# Reshaping a minibinder against a HIT domain protein

A tryptophan sits in a loop of our target, a HIT domain-containing protein, and gives the binding site its most distinctive landmark. The site also takes in an acidic stretch near the N-terminus, histidines on a strand, and loops that mix polar and hydrophobic residues.

The target's sequence: MADCELCEESDGDIIFRNEQLRVVLVVDANYPGFCRVIWNAHVSEMTDLAIADRSTLMRTVCQVEAAQREVLQPEKINLASLGNMVPHLHWHLIPRFADDAHFPHPIWAASVRQTADEVLTQRRALLPALRAAVIRYVSCTS

The starting design, a helical minibinder of 94 residues: GLEEEARRLEERVERAQRLPKEEFRVEAVRLVEEAAEALERALRENRRRPSARLRRIIRELRRSVYRVQRMAEKKKVGNDIEFMNALRLYRMLI

The two are predicted to dock like this:
């Protein structure tokens, strides 16, 4: 349990938490609304999860994506698990816009433009609404 | 060692909070680059030989980057090309 940095409560903005997982807002000046869904138990790969838990995790990822689409209306959402340096199962959800710093490249490539400050400020102003939407979507699982 | 690096970076982040925008612009790039490099080393060591000491160092380094990013948002330098490029390594580590 306490053998990696994601096993313990870490820095960051926790939007939602239950017994199995948590949703965290990542602070990134260029990617307002970047979220992570982190499985609470120390599990490395999706296929280490029982089928029901795998379904729960992916349903939550889709619910967070739906919240991101509703509030931010991005060009695309990038979903990535990755974790080469942090082998504790989590998913990245990154709202992408045609004017973002890296489009159409992944956000870990070299940047290709500078998004206007006003655009980033407007997107950051939506984060309270995004938080509320994430809670609404993940809480309405039937 | 990594503990000393993390402590020195934290102190620099504290001082950077008071810098004027243009001085902060330069220091923020350096802070993110150095913190990410230290973070990569700490993560490699902790994968090899996990320890509470290394996990504490990792949390401190991540918090330092978190704080620099919050300051960059407030000072409106977070979309600078050099700052975004400084974050490349960090983004690969999360």
């Amino acid at each position: 349990m306490a053998d990696c940095e994601l096993c313990e409560e870490s820095d960051g903005d926790i939007i939602f938490r239950n017994e199995q997982l948590r949703v965290v807002l990542v602070v990134d000046a260029n990617y307002p609304g970047f979220c992570r869904v982190i499985w609470n138990a120390h599990v490395s790969e999706m296929t280490d999860l029982a089928i029901a838990d795998r379904s729960t995790l992916m349903r939550t990822v889709c619910q967070v994506e739906a919240a991101q689409r509703e509030v931010l209306q991005p060009e695309k959402i990038n979903l990535a698990s990755l974790g080469n340096m942090v082998p504790h199962l989590h998913w990245h959800l990154i709202p992408r816009f045609a004017d973002d710093a890296h489009f159409p490249h992944p956000i870990w490539a070299a940047s290709v433009r500078q998004t206007a400050d006003e655009v980033l400020t407007q997107r950051r102003a939506l984060l309270p609404a995004l938080r509320a939407a994430v809670i609404r979507y993940v809480s309405c699982t039937s | 060692g990594l503990e000393e690096e993390a402590r020195r970076l934290e102190e620099r982040v504290e001082r950077a909070q008071r810098l004027p925008k243009e001085e902060f612009r330069v220091e923020a790039v350096r802070l993110v680059e150095e913190a990410a490099e230290a973070l990569e080393r700490a993560l490699r060591e902790n994968r090899r030989r996990p320890s509470a000491r290394l996990r504490r160092i990792i949390r401190e380094l991540r918090r330092s980057v978190y704080r620099v990013q919050r300051m960059a948002e407030k000072k409106k330098v977070g979309n600078d090309i050099e700052f975004m490029n400084a974050l490349r390594l960090y983004r690969m580590l999360i």

The binder's second helix lies against the target loop around Met85. Its third helix runs from the target's Glu5, Glu8 and Asp11 toward Val27 and Ala29, and a loop then leads into the fourth helix, which meets the target's Trp108.

All structures here are predicted, and every binding outcome is computed from them rather than measured. In each round, a script makes one or more swaps in the best design so far, called the parent.

## Round 1: M84K

A change is made to the binder: M84K. The predicted outcome for binding is a large decline. Met84, on the fourth helix, rests against the target's Asn30, Ala101 and Ser111. With lysine there, the binder cannot be placed reliably, perhaps because this spot takes water away from the new charge without offering an acidic partner.

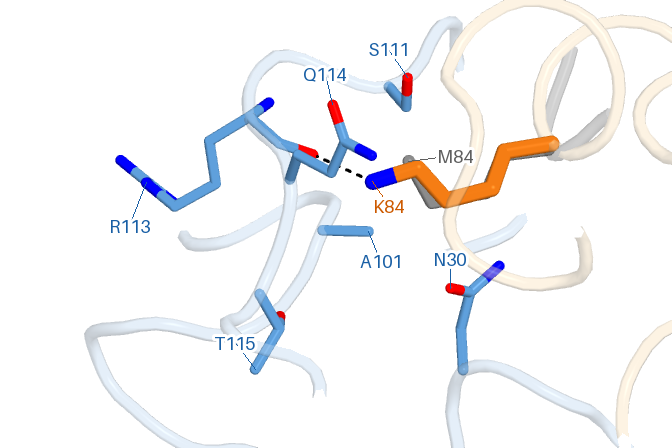
M84K, with the old side chain in gray, the new one in orange, and target residues including Asn30, Ala101 and Ser111 in blue. In every panel, a dashed line is a polar contact in that particular model; the discussion ignores those that don't recur across predictions.

## Round 2: R88Q

Predicted binding after R88Q remains comparable. Arg88, on the fourth helix, hydrogen-bonds to the backbone of the target's Trp108 and lies against Ala109 and Ala110. Glutamine keeps the bond and gives up the packing, which suggests that arginine's length and charge are dispensable. The parent stays.

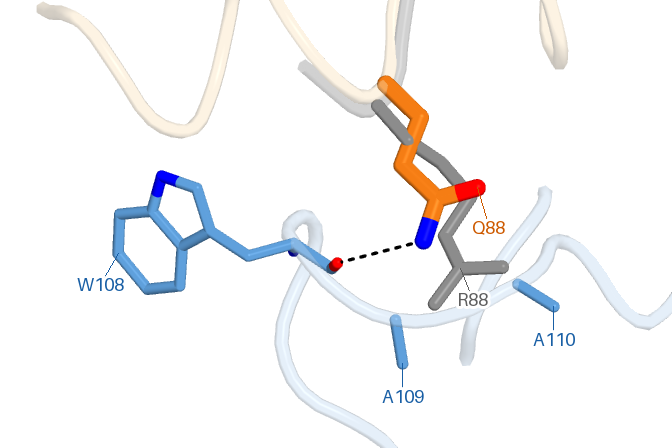
R88Q beside the target's Trp108, Ala109 and Ala110.

## Round 3: I58K

If I58K is applied, binding is expected to go down sharply. Ile58, on the third helix, leans on the target's Glu5. Lysine might seem a natural partner for that acid, but no dependable complex emerges. The branched hydrocarbon may be needed for packing, either at the interface or within the binder.

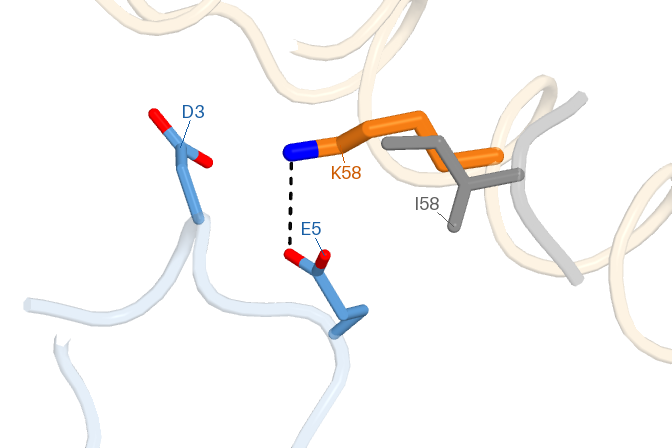
I58K near the target's Asp3 and Glu5.

## Round 4: E73V

Following E73V, the complex is predicted to be far more stable. Like glutamate, valine at this third-helix position touches the target's Ala29 and Arg124. Nearby, the binder's Gln69 gains contact with target Asp28 and a hydrogen bond to the Ala29 backbone, although binder Arg70 and Asn79 let go of target Val27 and Asp117, respectively. A smaller, uncharged side chain plausibly lets the helix settle closer. This design becomes the parent.

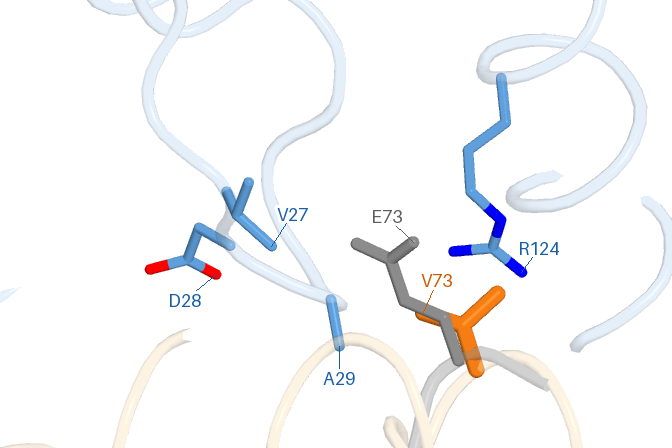
E73V with the target's Val27, Asp28, Ala29 and Arg124.

## Round 5: M84I

The next swap is M84I, and the predicted outcome for binding is a decline. Isoleucine still meets the target's Asn30 and Ala101 but misses Ser111, while packing against target Gln114 passes from the binder's Asn79 to Ile81. The shorter side chain may fill this space less well in the current parent.

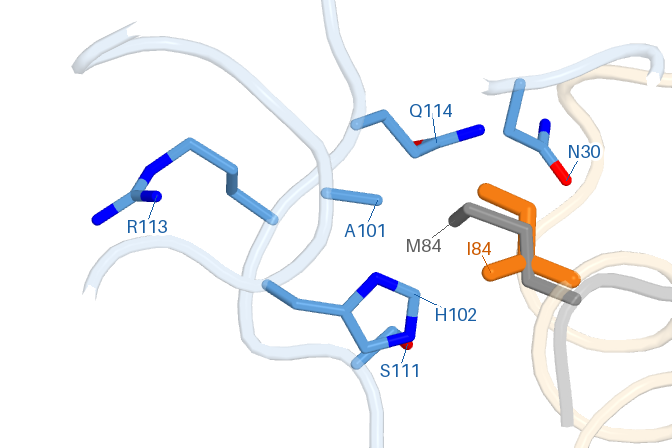
M84I among the target's Asn30, Ala101, Ser111 and Gln114.

## Round 6: V73L

Modelled binding deteriorates after V73L. Leucine keeps valine's contacts with the target's Ala29 and Arg124, but the binder's Gln69 loses just what it gained in round 4. That points to size: leucine and glutamate both reach farther than valine, and may hold the helix off the target loop. Valine stays.

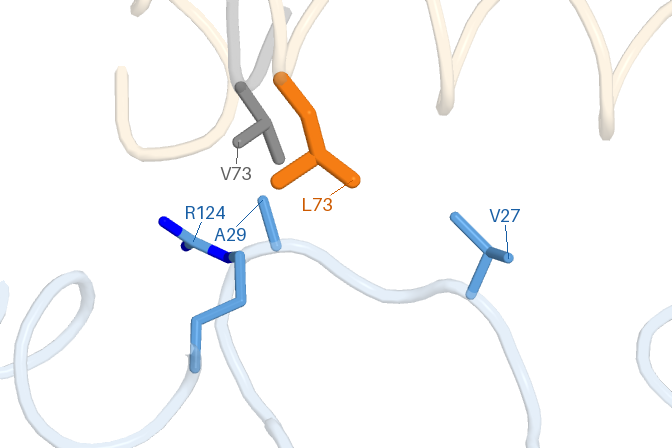
V73L facing the target's Val27, Ala29 and Arg124.

## Round 7: I81R and M84I

If I81R and M84I are applied together, binding is expected to go up. On the fourth helix, Ile81 only grazes the target's Ser111 and Gln114, whereas arginine lies against Gln114. The binder's Ile84 now reaches target Ser111 as well as Asn30 and Ala101.

Since M84I alone hurts this same parent, the long, polar arginine appears to make the difference, though it is never tested without Ile84. Both swaps carry forward.

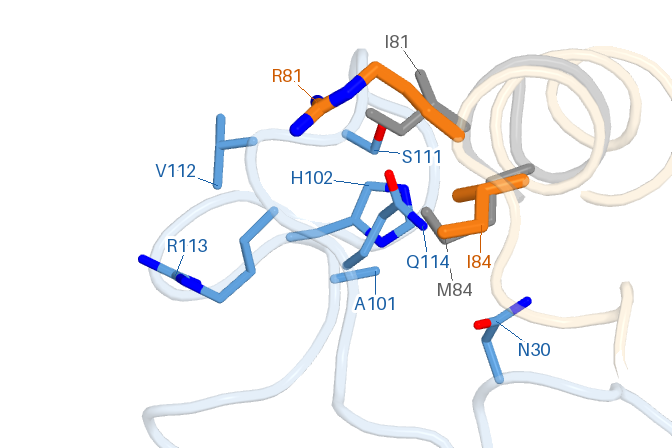
I81R and M84I with the target's Asn30, Ala101, Ser111 and Gln114.

## Round 8: G78L and L93K

Following G78L and L93K, the complex is predicted to be far less stable, and its arrangement is uncertain. In the parent, the backbone of loop residue Gly78 hydrogen-bonds to target Asn30, and Leu93 on the fourth helix touches target Met85. Leucine could strain a turn suited to glycine, and lysine could spoil a hydrophobic contact. Either or both may be responsible.

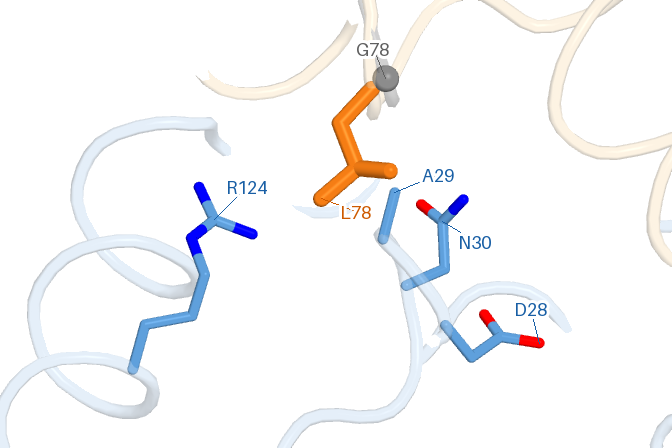
G78L, laid onto the parent's pose, near the target's Asp28, Ala29, Asn30 and Arg124.

## Round 9: Q69F

The binder receives Q69F, and the predicted outcome is a steep decline in binding. From the third helix, Gln69 hydrogen-bonds to the backbone of the target's Val27 and Ala29. Phenylalanine covers the same stretch, but its ring cannot replace those bonds and probably leaves polar backbone groups without a partner.

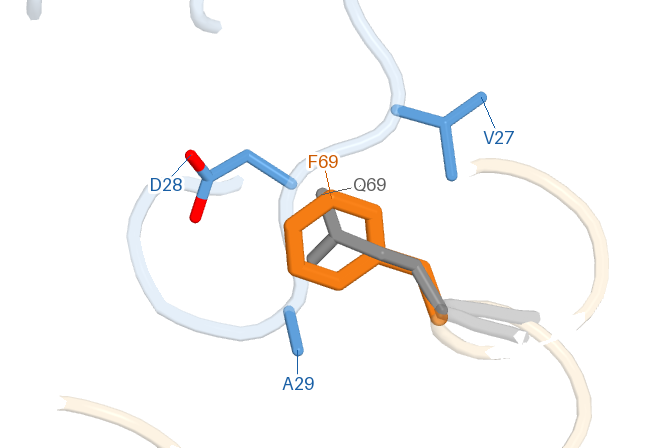
Q69F against the target's Val27, Asp28 and Ala29.

## Round 10: R81D and L93H

Computed binding deteriorates badly after R81D and L93H, with no trustworthy placement of the binder. A short acid replaces the arginine lying on target Gln114, and a polar ring replaces the leucine on target Met85. Round 8 also alters the binder's Leu93, which makes that position a suspect, but neither round isolates it.

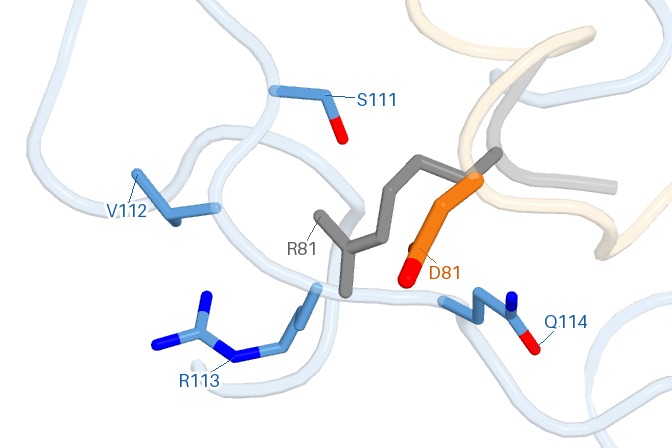
R81D beside the target's Ser111, Val112, Arg113 and Gln114.

## Round 11: R91A

If R91A is applied, predicted binding drops steeply. Arg91, on the fourth helix, forms a salt bridge with the target's Asp28 and nestles against Tyr31 and Ile107. Alanine offers neither the charge nor the reach, a likely reason why no convincing bound structure appears.

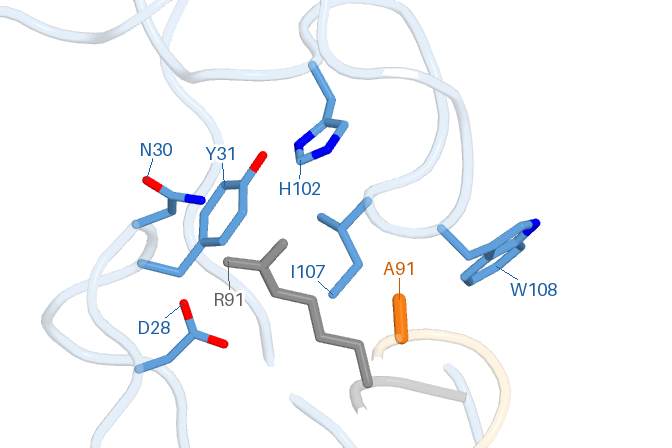
R91A amid the target's Asp28, Tyr31, Ile107 and Trp108.

## Round 12: L43W

Following L43W, the modelled complex is much less stable. Leu43, on the second helix, fits against the target's Met85 and Val86. Tryptophan adds a hydrogen bond to the Met85 backbone but loses Val86, and the binder's Arg44, Asn46 and Arg55 shed contacts too. The bulky ring seems to disturb how this whole region sits.

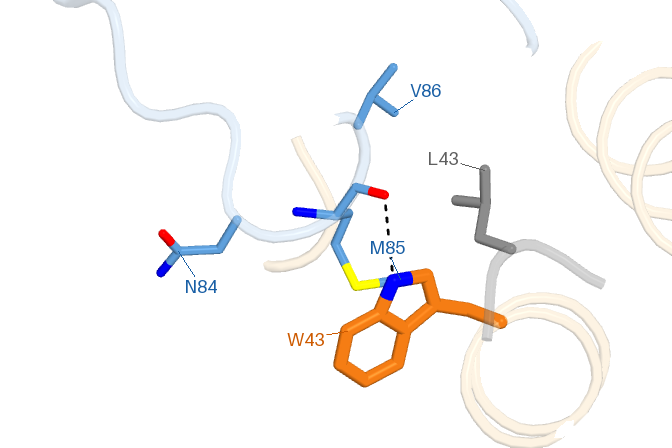
L43W next to the target's Asn84, Met85 and Val86.

## Round 13: Y66D

A change is made to the binder: Y66D. The predicted outcome for binding is an improvement. Tyrosine and aspartate both touch target Val27 from the third helix, and the only gain is a distant hydrogen bond between the binder's Arg81 backbone and target Gln114. These contacts do not really explain the result, though an acid might suit a helix so rich in arginine. Asp66 joins the parent.

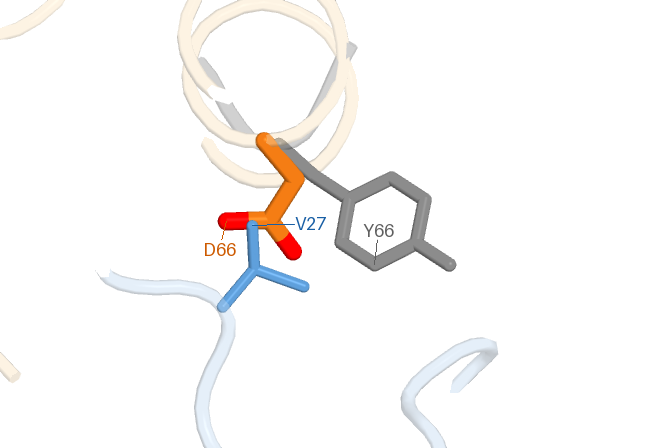
Y66D alongside the target's Val27.

## Round 14: R59D

Predicted binding weakens after R59D. Arg59, on the third helix, makes a salt bridge with the target's Glu8, whereas aspartate merely brushes Glu5. The bridge from binder Arg62 to target Glu5 also disappears. This acidic stretch of the target probably repels an added negative charge.

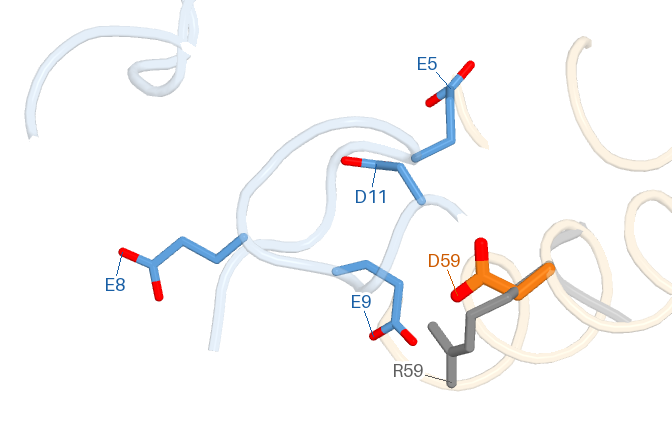
R59D opposite the target's Glu5, Glu8, Glu9 and Asp11.

## Round 15: R88T

If R88T is applied, binding is expected to stay flat. Threonine rests on the target's Trp108 instead of hydrogen-bonding to its backbone, and leaves Ala109 untouched. Even the bond that glutamine preserves in round 2 therefore looks optional. The parent keeps its arginine.

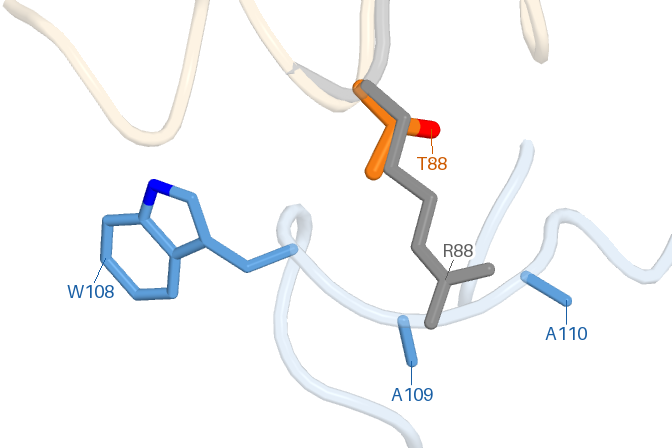
R88T by the target's Trp108, Ala109 and Ala110.

## Round 16: N79P

Following N79P, the complex is predicted to be less stable. In the binder's loop, Asn79 hydrogen-bonds through its backbone to target Gln114, and through its side chain to the backbone of target Thr115. Proline has neither a backbone NH nor a polar side chain. Its new packing against the target's Asp117 and Leu120 apparently cannot repay the lost bonds.

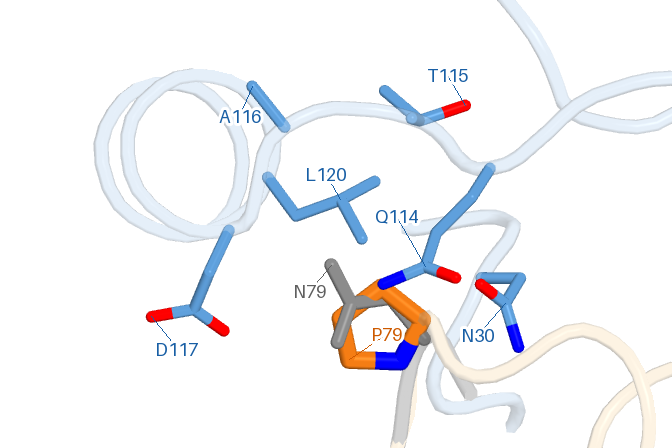
N79P with the target's Gln114, Thr115, Asp117 and Leu120.

## Round 17: N79E

The swap is now N79E, and the predicted outcome for binding is a large decline. Glutamate also loses the bonds to the target's Gln114 and Thr115, and only skims Ser111 and Val112. It may fare worse than proline because it adds a charge and finds almost no packing in return.

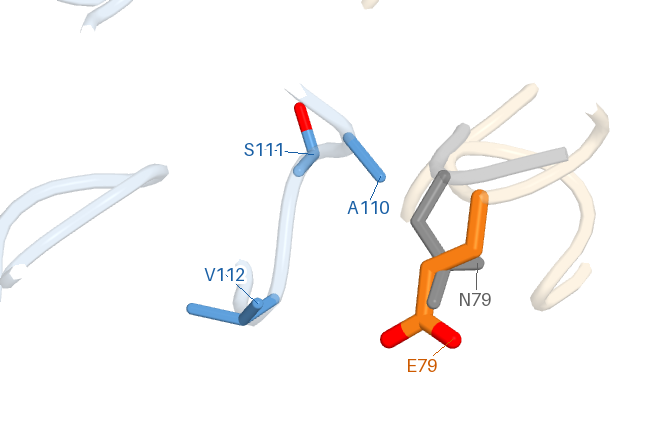
N79E, with the parent laid onto the new pose, near the target's Ala110, Ser111 and Val112.

## Round 18: R47M

Computed binding after R47M remains comparable. Arg47, on the second helix, hydrogen-bonds to the backbone of target Asn84 and lies across Met85 and Pro87. Methionine keeps only the packing, so a long, flexible side chain may be enough here. The swap is not kept.

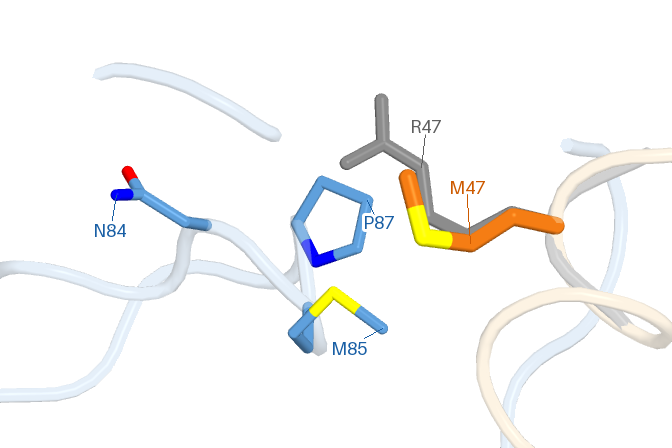
R47M against the target's Asn84, Met85 and Pro87.

## Round 19: R88L

If R88L is applied, binding is expected to go down. Leucine touches the target's Trp108 and Ala109 but lacks arginine's hydrogen bond to the Trp108 backbone. Threonine loses that bond harmlessly, so the contacts give no clear explanation. The position may simply prefer a polar residue.

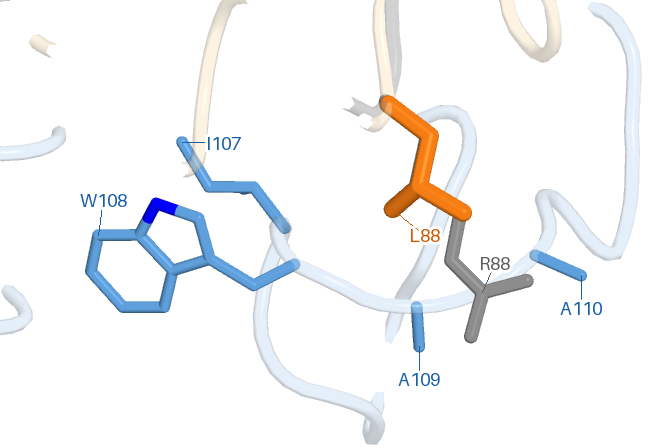
R88L near the target's Ile107, Trp108, Ala109 and Ala110.

## The resulting design

The best design overall is the one from round 13. It carries Y66D, E73V, I81R and M84I, and is predicted to bind far better than the start, with a confidently modelled interface.

Its sequence: GLEEEARRLEERVERAQRLPKEEFRVEAVRLVEEAAEALERALRENRRRPSARLRRIIRELRRSVDRVQRMAVKKKVGNDREFINALRLYRMLI

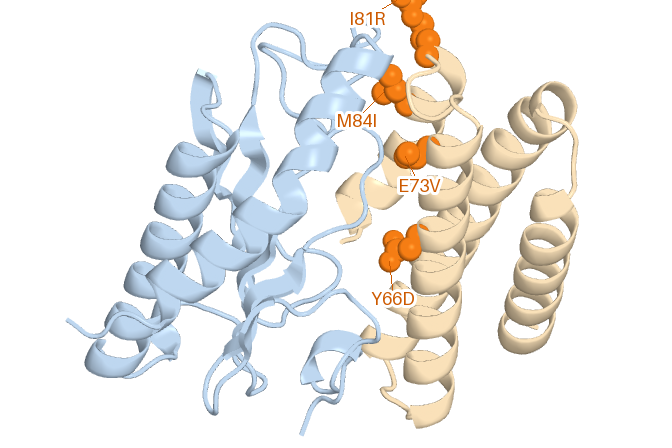
The whole final complex, with the target in pale blue, the binder in pale orange, and the side chains changed from the start as orange spheres.

## What this target wants from a binder

Along the target loop from Val27 to Tyr31, the predictions favor a close fit with specific polar partners. The binder does best with a compact valine at 73, a glutamine at 69 to bond with the target backbone, and an arginine at 91 to pair with target Asp28. Aspartate is preferred to tyrosine at 66, for reasons that remain unclear.

Around the target's Ser111 and Gln114, the predictions favor binder Asn79 for its hydrogen bonds, together with the pairing of Arg81 and Ile84. The target's acidic N-terminal stretch suits a positive charge at binder position 59 but a hydrophobic isoleucine at 58. Against target Met85, leucine fits at binder position 43. Keeping the binder's Leu93 and Gly78 is prudent, although neither is tested alone.

There is some freedom at binder position 47, which accepts methionine, and at 88, which accepts glutamine or threonine beside the target's Trp108. The predictions argue against lysine at 58 or 84, an acid at 59 or 79, proline at 79, alanine at 91, leucine at 73 or 88, and large aromatic rings at 43 or 69.